# Fitting an antibody Fv to a helical face of a STAS domain

A protein surface that mixes hydrophobic and charged side chains poses two problems at once. A binder has to shield the nonpolar groups from water, yet any polar group it buries needs a new partner. The site considered here is such a surface, a mostly helical face of a STAS domain-containing protein from Gammaproteobacteria.

Target sequence: MVVDIYNIRLPNRFDFSHHKIFNQEIESLFKQSNVKEIHLDFSQVNYLDSSALGMLVLLSKKNEKLFGAKLSIKGAHGSAFEILEIAQMGRLYAFI

Starting Fv: VH: QVQLVQSGAEVKKPGASVKVSCKASGYTFTDSLIHWVRQAPGQRLEWMGWISREDGDTRYSQKFQDRVTITRDTSTTTAYMELSSLRSEDTAVYYCALGFKFFDDGTLFIWGQGTMVTVSS VL: DIVMTQSPDSLAVSLGERATINCKSSQSLYQEGLELNLLAWYQQKPGQPPNLLIYWADFLLSGVPDRFSGSGSGTDFTLTISSLQAEDVAVYYCHQSYSEVPTFGGGTKVEIK

Here is the predicted structure of the unmutated complex.
Amino acid sequence: MVVDIYNIRLPNRFDFSHHKIFNQEIESLFKQSNVKEIHLDFSQVNYLDSSALGMLVLLSKKNEKLFGAKLSIKGAHGSAFEILEIAQMGRLYAFI
Amino acid sequence: QVQLVQSGAEVKKPGASVKVSCKASGYTFTDSLIHWVRQAPGQRLEWMGWISREDGDTRYSQKFQDRVTITRDTSTTTAYMELSSLRSEDTAVYYCALGFKFFDDGTLFIWGQGTMVTVSS
Amino acid sequence: DIVMTQSPDSLAVSLGERATINCKSSQSLYQEGLELNLLAWYQQKPGQPPNLLIYWADFLLSGVPDRFSGSGSGTDFTLTISSLQAEDVAVYYCHQSYSEVPTFGGGTKVEIK
Repeated sequence: MVVDIYNIRLPNRFDFSHHKIFNQEIESLFKQSNVKEIHLDFSQVNYLDSSALGMLVLLSKKNEKLFGAKLSIKGAHGSAFEILEIAQMGRLYAFI
Repeated sequence: QVQLVQSGAEVKKPGASVKVSCKASGYTFTDSLIHWVRQAPGQRLEWMGWISREDGDTRYSQKFQDRVTITRDTSTTTAYMELSSLRSEDTAVYYCALGFKFFDDGTLFIWGQGTMVTVSS
Repeated sequence: DIVMTQSPDSLAVSLGERATINCKSSQSLYQEGLELNLLAWYQQKPGQPPNLLIYWADFLLSGVPDRFSGSGSGTDFTLTISSLQAEDVAVYYCHQSYSEVPTFGGGTKVEIK
């Protein structure tokens, strides 16, 4: 079973205005050790713009170099899910 | 799935205008861009401009700025490209394509089928 | 405008053999904020619109066969087809999205020898 799960809760609007906060969270994440899974909690997300997609890809690239943890998007719905699907985020993140 | 469906082929005389439509189906999101790109016979792809679906903001290639107007109708999820003062060198296939404003606003993820515009006297 | 130069203009490759297409930009396409190169590759078959294969130089779009790969950085980029198939006969275009005015290469026609 997965032991070290790092959960990132995303806001109602996951857009460019959240960029700074997200980057600070990522910096904190990559100071950890023994991270096996990273979960992005989209359950509260009703809106995302294309800057969010760039943030997700950047996280995936950094994770590949540092942890190689399993990446998951949790609770994506509505228009946010549609955007993630068009951008083929399922290649990088498992949807749960 | 997301599709872009364009209006049919047009034959025009020099000096006329053409308006090509591009209807999006199978998705809704606010910050997409609809780009217009043309390809004359034997020539490379040439970017013309884009429109932001969210706010109607536009960007035009300097080459076309005085002759092209890009608009959208949010109620029908349709973008339009109108090119005026047509010349024979405007004979080309005109494509619309979907991009994302903040992700990589110039990368063209999904393309319409193309609209042939022929300008002949 | 950023000039995109492809080589060769045309390429004939036997079925199952490797095809290599080069693209050079007149300035660096490296976006420091993203740590990515803003270069894409498109495939255009006769009578069809272009289709995106690769974005960010080496990011393969989902559904594109894994025989396609991209590499390079800065100003020098390569599209590789590891084992050419009959359905890969097309014109291939590189494209930069680094500047406010996206530009395309002149294309490389790939044929079966």

HC and LC denote the binder's heavy and light chains, each numbered sequentially rather than by an antibody scheme. Every structure and binding outcome here comes from computation, not from measurement. Each mutant is built on the best design so far, called the reference, and compared with it.

## LC p.Asp58Asn

LC Asp58 lies in CDR-L2. Its partners are unknown, because the starting Fv cannot be placed reliably on the target. The predicted interaction is essentially unaffected by the substitution. Removing the charge leaves the placement unresolved, and the starting design remains the reference.

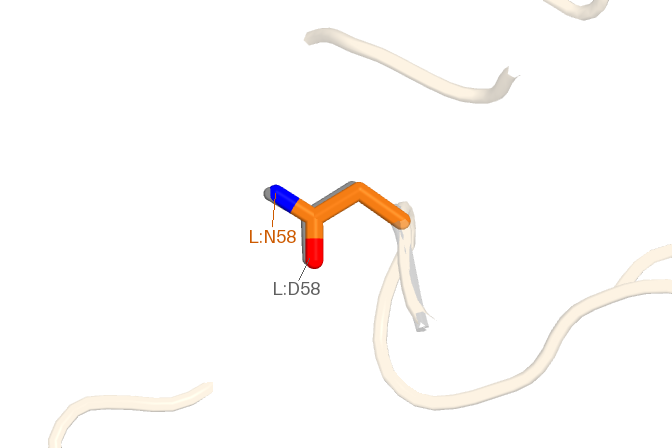
LC p.Asp58Asn, with the old binder overlaid on the new pose, shows the old side chain in gray and the new in orange, while target residues, blue elsewhere, are too distant to draw. In every panel, a dashed line is a polar contact in that particular model; the text follows the consensus of the predictions, so the two can differ.

## HC p.Lys101Pro + LC p.Gly33Glu

This mutant changes a lysine in CDR-H3 and a glycine in CDR-L1, neither with known contacts. Once both substitutions are made, the binder is expected to grip the target more loosely than the reference does. Both restrict backbone freedom, but without a dependable pose the cause stays open.

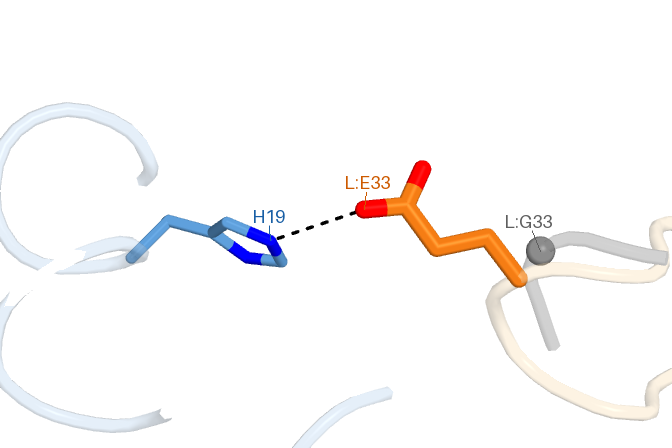
LC p.Gly33Glu is shown with target His19.

## HC p.Phe103Leu + LC p.Phe59Tyr

A CDR-H3 phenylalanine gives up its ring, and another in CDR-L2 acquires a hydroxyl. The computed binding call is a loss. Neither design has trustworthy contacts to explain it, and the pair is dropped.

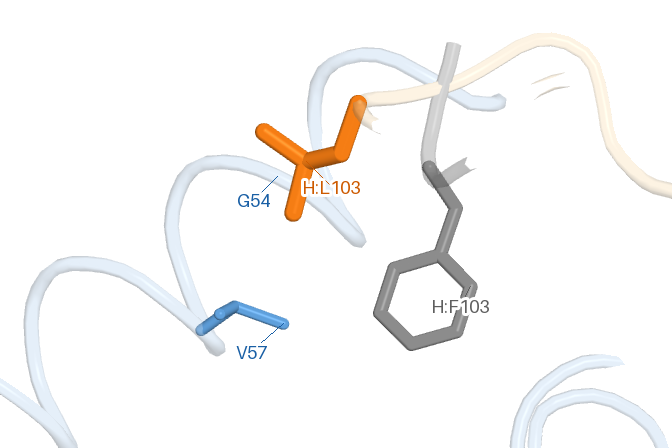
HC p.Phe103Leu appears beside target Gly54 and Val57, with the old binder overlaid on the new pose.

## LC p.Phe59Asp

The same CDR-L2 phenylalanine now becomes a small acid. The modelled interaction suffers. The pose is still uncertain, so a preference for a large, uncharged side chain here is only a tentative inference.

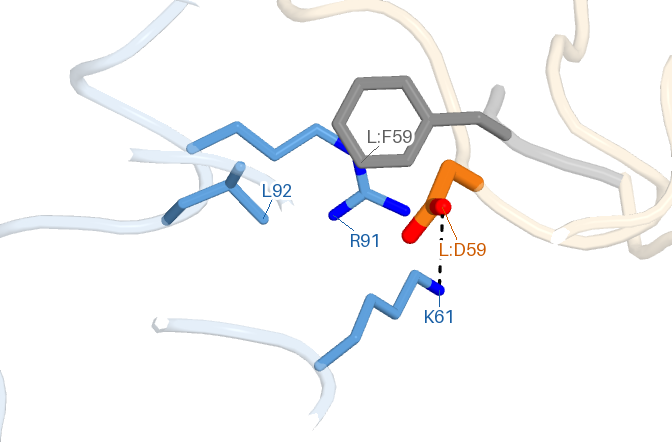
LC p.Phe59Asp is shown with target Lys61, Arg91 and Leu92.

## HC p.Asp31Gly

HC Asp31 in CDR-H1, its partners still undefined, loses its side chain altogether. With glycine there, the predicted grip is looser than that of the reference. Lost polar bonding or a floppier loop could be responsible, but no reliable structure supports either idea.

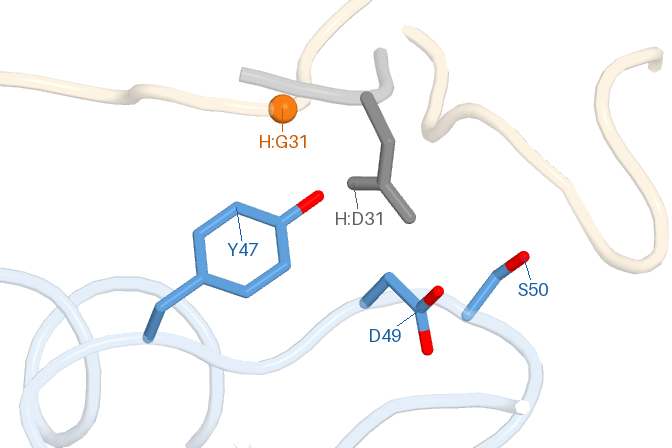
HC p.Asp31Gly is shown with target Tyr47, Asp49 and Ser50.

## HC p.Phe100His + HC p.Phe103Leu + LC p.Leu60Phe

In CDR-H3, one phenylalanine becomes more polar and another aliphatic, while a CDR-L2 leucine turns aromatic. The prediction for this combination is a loss of binding. The complex remains too ill-defined to blame any one substitution, and the starting design is still the reference.

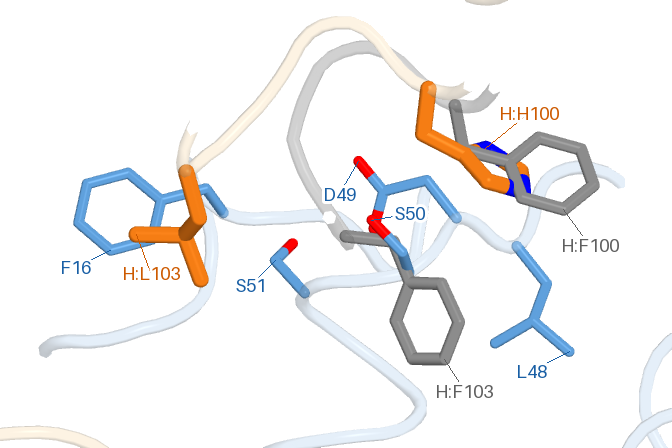
HC p.Phe100His + HC p.Phe103Leu appear with target Phe16, Leu48, Asp49, Ser50 and Ser51, with the old binder overlaid on the new pose.

## HC p.Phe29Leu + HC p.Phe102Ile

Aromatic rings in CDR-H1 and CDR-H3 give way to smaller, branched side chains. The interaction is predicted to suffer. Keeping these positions hydrophobic appears insufficient, although there are no dependable contacts to show why.

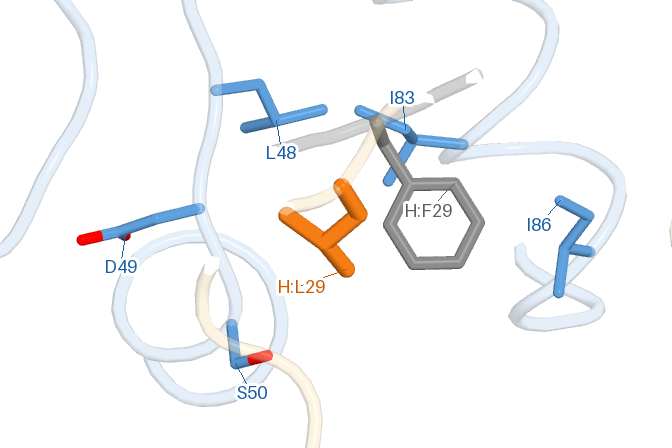
HC p.Phe29Leu is shown with target Leu48, Asp49, Ser50, Ile83 and Ile86.

## LC p.Gly33Glu + LC p.Tyr55Phe + LC p.Leu61Ala

The CDR-L1 glutamate returns, now with removal of a hydroxyl from framework LC Tyr55 and shortening of LC Leu61 in CDR-L2. None of the old residues has established contacts. Once these substitutions are made, the binder is expected to hold the target more tightly, and the mutant becomes the reference.

The interface can now be read. LC Phe55 rests against target Gln88, and the backbone of LC Ala61 hydrogen-bonds to target Arg91. LC Glu33 finds no lasting partner. Trimming positions 55 and 61 may let the light chain settle closer, but the credit belongs to the combination.

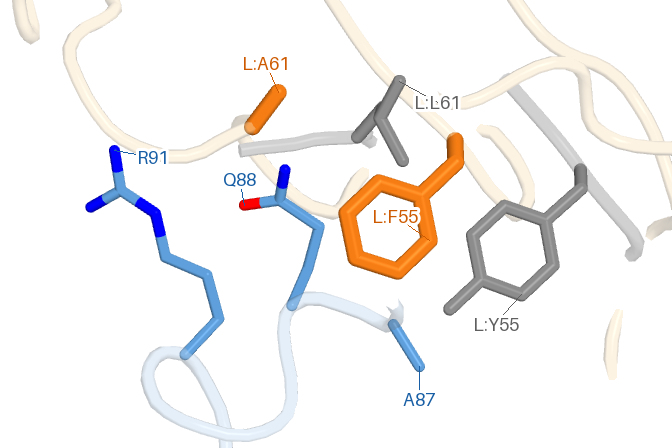
LC p.Tyr55Phe + LC p.Leu61Ala are shown with target Ala87, Gln88 and Arg91.

## HC p.Phe102Asn + LC p.Leu36Ser + LC p.Leu60Asn

Three hydrophobic residues turn polar. In the reference, HC Phe102 grazes target Ser50, and LC Leu36 in CDR-L1 brushes target Val57 and Lys61. LC Leu60 lies against target Arg91 and hydrogen-bonds to it through the backbone. The computed binding call is no real change, so the reference stays.

HC Asn102 skims target Ser50 and Ser51, LC Ser36 hydrogen-bonds to target Lys61, and LC Asn60 keeps the backbone bond but loses the packing. HC Phe103 also settles onto target Leu53 and Val57. The gains and losses plausibly cancel.

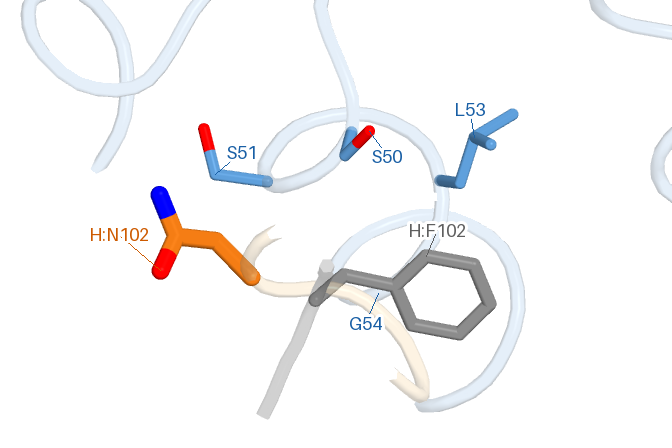
HC p.Phe102Asn is shown with target Ser50, Ser51, Leu53 and Gly54.

## LC p.Leu34Tyr

LC Leu34 in CDR-L1 sits against target Gly54. The predicted interaction benefits greatly from tyrosine, and this mutant becomes the reference.

LC Tyr34 covers target Gly54 and extends over Val57 and Leu58. A glycine leaves a shallow hollow on a helix, and a broad ring probably spans it to the hydrophobic neighbours better than leucine can. Elsewhere, HC Asp31 meets target Asp49, HC Phe103 meets target Val57, and the LC Glu35 backbone hydrogen-bonds to target Lys61. This single substitution thus seems to improve the seating of both chains.

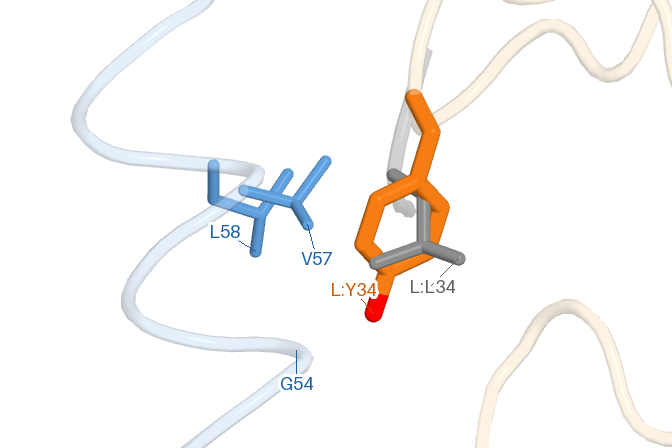
LC p.Leu34Tyr is shown with target Gly54, Val57 and Leu58.

## LC p.Asp58Ser

LC Asp58 makes no persistent contact with the target in the reference. With serine in its place, the binder is expected to grip about as tightly as before. Serine finds no partner either, which fits the earlier indifference to asparagine. The aspartate is retained.

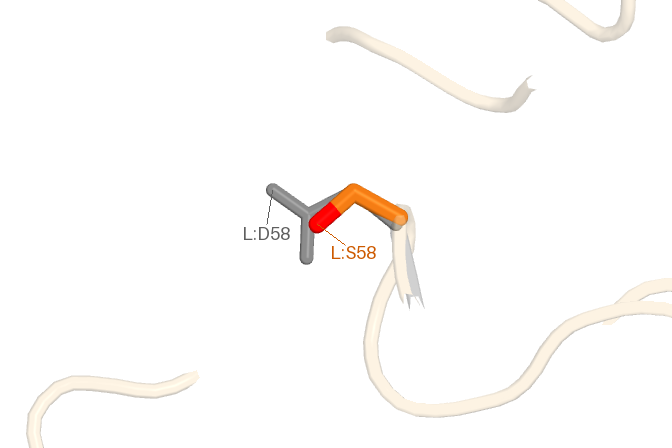
LC p.Asp58Ser is shown with no target residue near enough to draw.

## HC p.Asp105Ile + LC p.Phe59Tyr

HC Asp105 in CDR-H3 has no stable target partner, while LC Phe59 leans on target Leu92. The computed binding call is a gain, and both substitutions enter the reference.

HC Ile105 still makes no lasting contact, and LC Tyr59 keeps the packing on target Leu92. The new contacts arise in CDR-L1, where LC Glu35 lies against target Lys65 and LC Leu36 against target Lys61. The effect may be indirect, since the substituted residues' own contacts do not explain it. LC p.Phe59Tyr also belonged to an earlier losing pair, so its individual value is unknown.

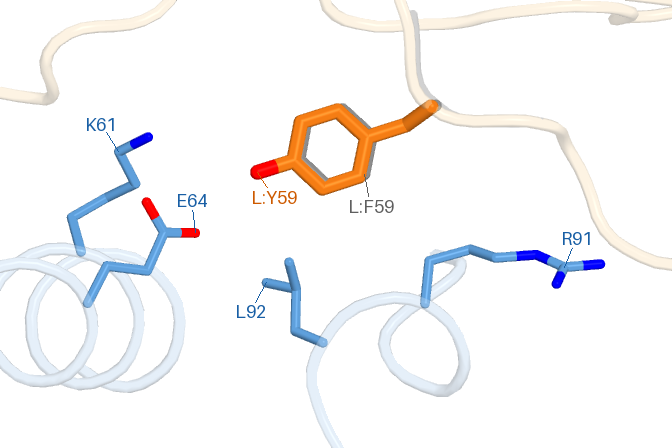
LC p.Phe59Tyr is shown with target Lys61, Glu64, Arg91 and Leu92.

## HC p.Phe100Gly + LC p.Tyr34Leu

HC Phe100 nestles among target Leu53, Ile83, Ile86 and Ala87, and LC Tyr34 spans target Gly54, Val57 and Leu58. The modelled interaction suffers severely, and the reference stands.

HC Gly100 only grazes target Ser50, and LC Leu34 hardly reaches target Leu58. HC Tyr27, Phe102 and Phe103 lose their packing on target Ile86, Leu53 and Val57 respectively, although HC Phe29 picks up Leu53. Removing both rings probably uncovers hydrophobic surface and unsettles the surrounding loops.

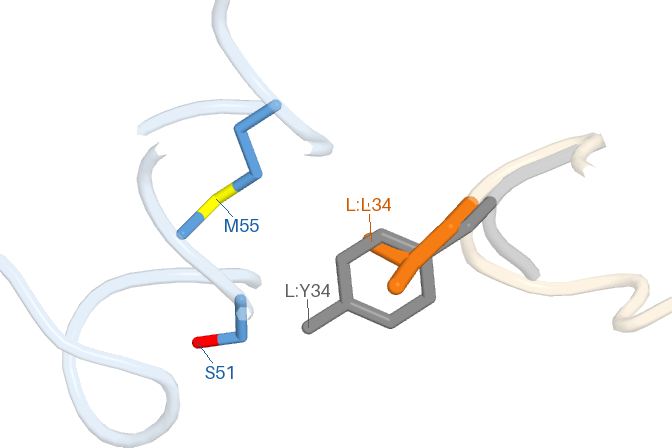
LC p.Tyr34Leu appears with target Ser51 and Met55, with the old binder overlaid on the new pose.

## HC p.Phe109Leu + LC p.Tyr34Gln + LC p.Leu60Tyr

HC Phe109 in CDR-H3 covers target Ile86, Ala87 and Gln88. LC Tyr34 occupies the patch around target Gly54, and the LC Leu60 backbone bonds to target Arg91. Once all three are replaced, the predicted grip is far looser, and none is kept.

HC Leu109 retains only target Ile86, and LC Gln34 merely brushes target Val57, Leu58 and Lys61. LC Tyr60 lies against target Arg91 without the hydrogen bond. Reduced nonpolar coverage is a likely cause, though the three effects cannot be separated.

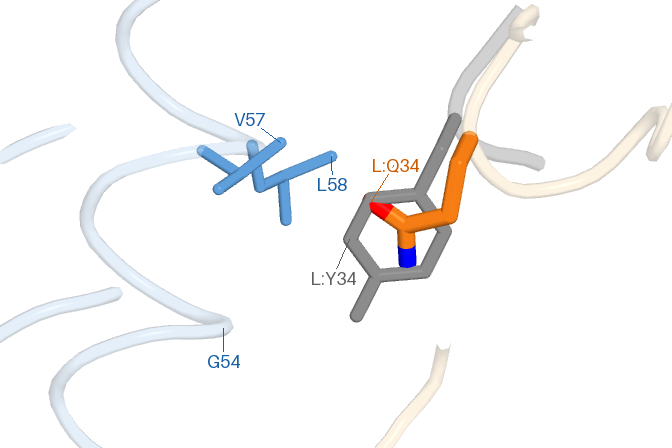
LC p.Tyr34Gln is shown with target Gly54, Val57 and Leu58.

## HC p.Asp31Phe + HC p.Phe100Val + LC p.Phe55Ser

HC Asp31 hydrogen-bonds with the side chain and backbone of target Ser50, while touching the similarly charged target Asp49. HC Phe100 fills its hydrophobic patch, and LC Phe55 rests on target Gln88 and Arg91. The prediction is a loss of binding, so the reference is unchanged.

HC Phe31 spreads over target Leu48, Asp49, Ser50, Leu53 and Ile83, but HC Val100 scarcely reaches target Leu53, Ile86 and Ala87. LC Ser55 hydrogen-bonds to target Arg91, HC Thr28 bonds to target Glu82, and HC Phe29 meets target Ile86. Meanwhile, HC Ile110 and LC Glu35 lose their packing on target Ile86 and Lys65, and LC Ser62 loses its backbone bond to target Gln88. The new contacts apparently fail to repay those given up.

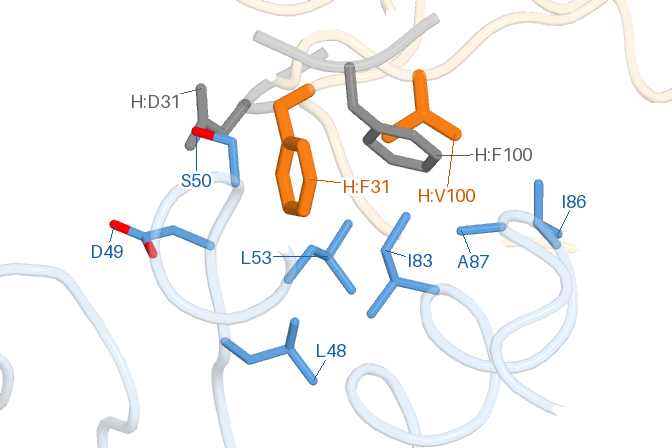
HC p.Asp31Phe + HC p.Phe100Val are shown with target Leu48, Asp49, Ser50, Leu53, Ile83, Ile86 and Ala87.

## The resulting design

The best design overall carries HC p.Asp105Ile + LC p.Gly33Glu + LC p.Leu34Tyr + LC p.Tyr55Phe + LC p.Phe59Tyr + LC p.Leu61Ala. It is predicted to bind far better than the starting Fv, with a confidently modelled interface.

Final Fv: VH: QVQLVQSGAEVKKPGASVKVSCKASGYTFTDSLIHWVRQAPGQRLEWMGWISREDGDTRYSQKFQDRVTITRDTSTTTAYMELSSLRSEDTAVYYCALGFKFFDIGTLFIWGQGTMVTVSS VL: DIVMTQSPDSLAVSLGERATINCKSSQSLYQEEYELNLLAWYQQKPGQPPNLLIFWADYLASGVPDRFSGSGSGTDFTLTISSLQAEDVAVYYCHQSYSEVPTFGGGTKVEIK

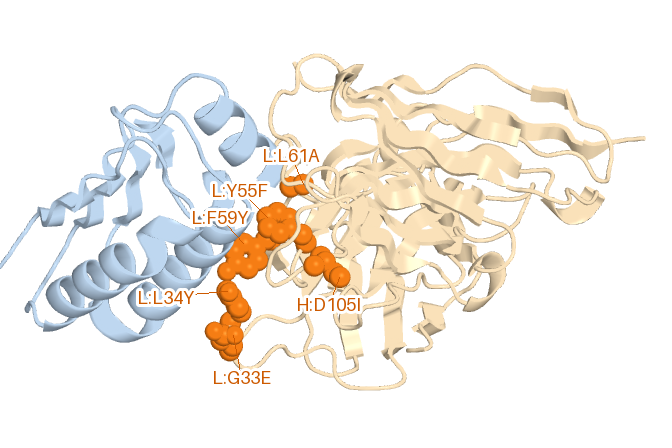
The whole final complex shows the target in pale blue and the binder in pale orange, with side chains that differ from the start as orange spheres.

## What this target wants from a binder

The predictions favor aromatic side chains over the target's hydrophobic helical surface. The clearest case is LC Tyr34, lying across target Gly54, Val57 and Leu58. HC Phe100 and Phe109 together cover target Leu53, Ile83, Ile86 and Ala87, supported by HC Val2, Tyr27 and Ile110 around Ile86. HC Phe103 and LC Trp56 meet target Val57, and LC Tyr59 meets target Leu92.

Around this core, the favored design supplies polar partners: HC Asp31 for target Ser50, and LC Glu35 for a salt bridge with target Lys65. The backbone of LC residues 60 to 62 bonds to target Gln88 and Arg91, with a small alanine at LC 61 and LC Phe55 packed alongside. LC 58 appears to tolerate small polar residues.

The predictions argue against glycine at HC 31 and aspartate at LC 59, each unfavorable alone, though only tested while the pose was uncertain. They also discourage smaller or nonaromatic replacements at LC 34, HC 100 and HC 109, with the evidence for the two heavy-chain positions coming only from combined substitutions. Overall, they favor keeping the central rings in place and the surrounding hydrogen bonds intact.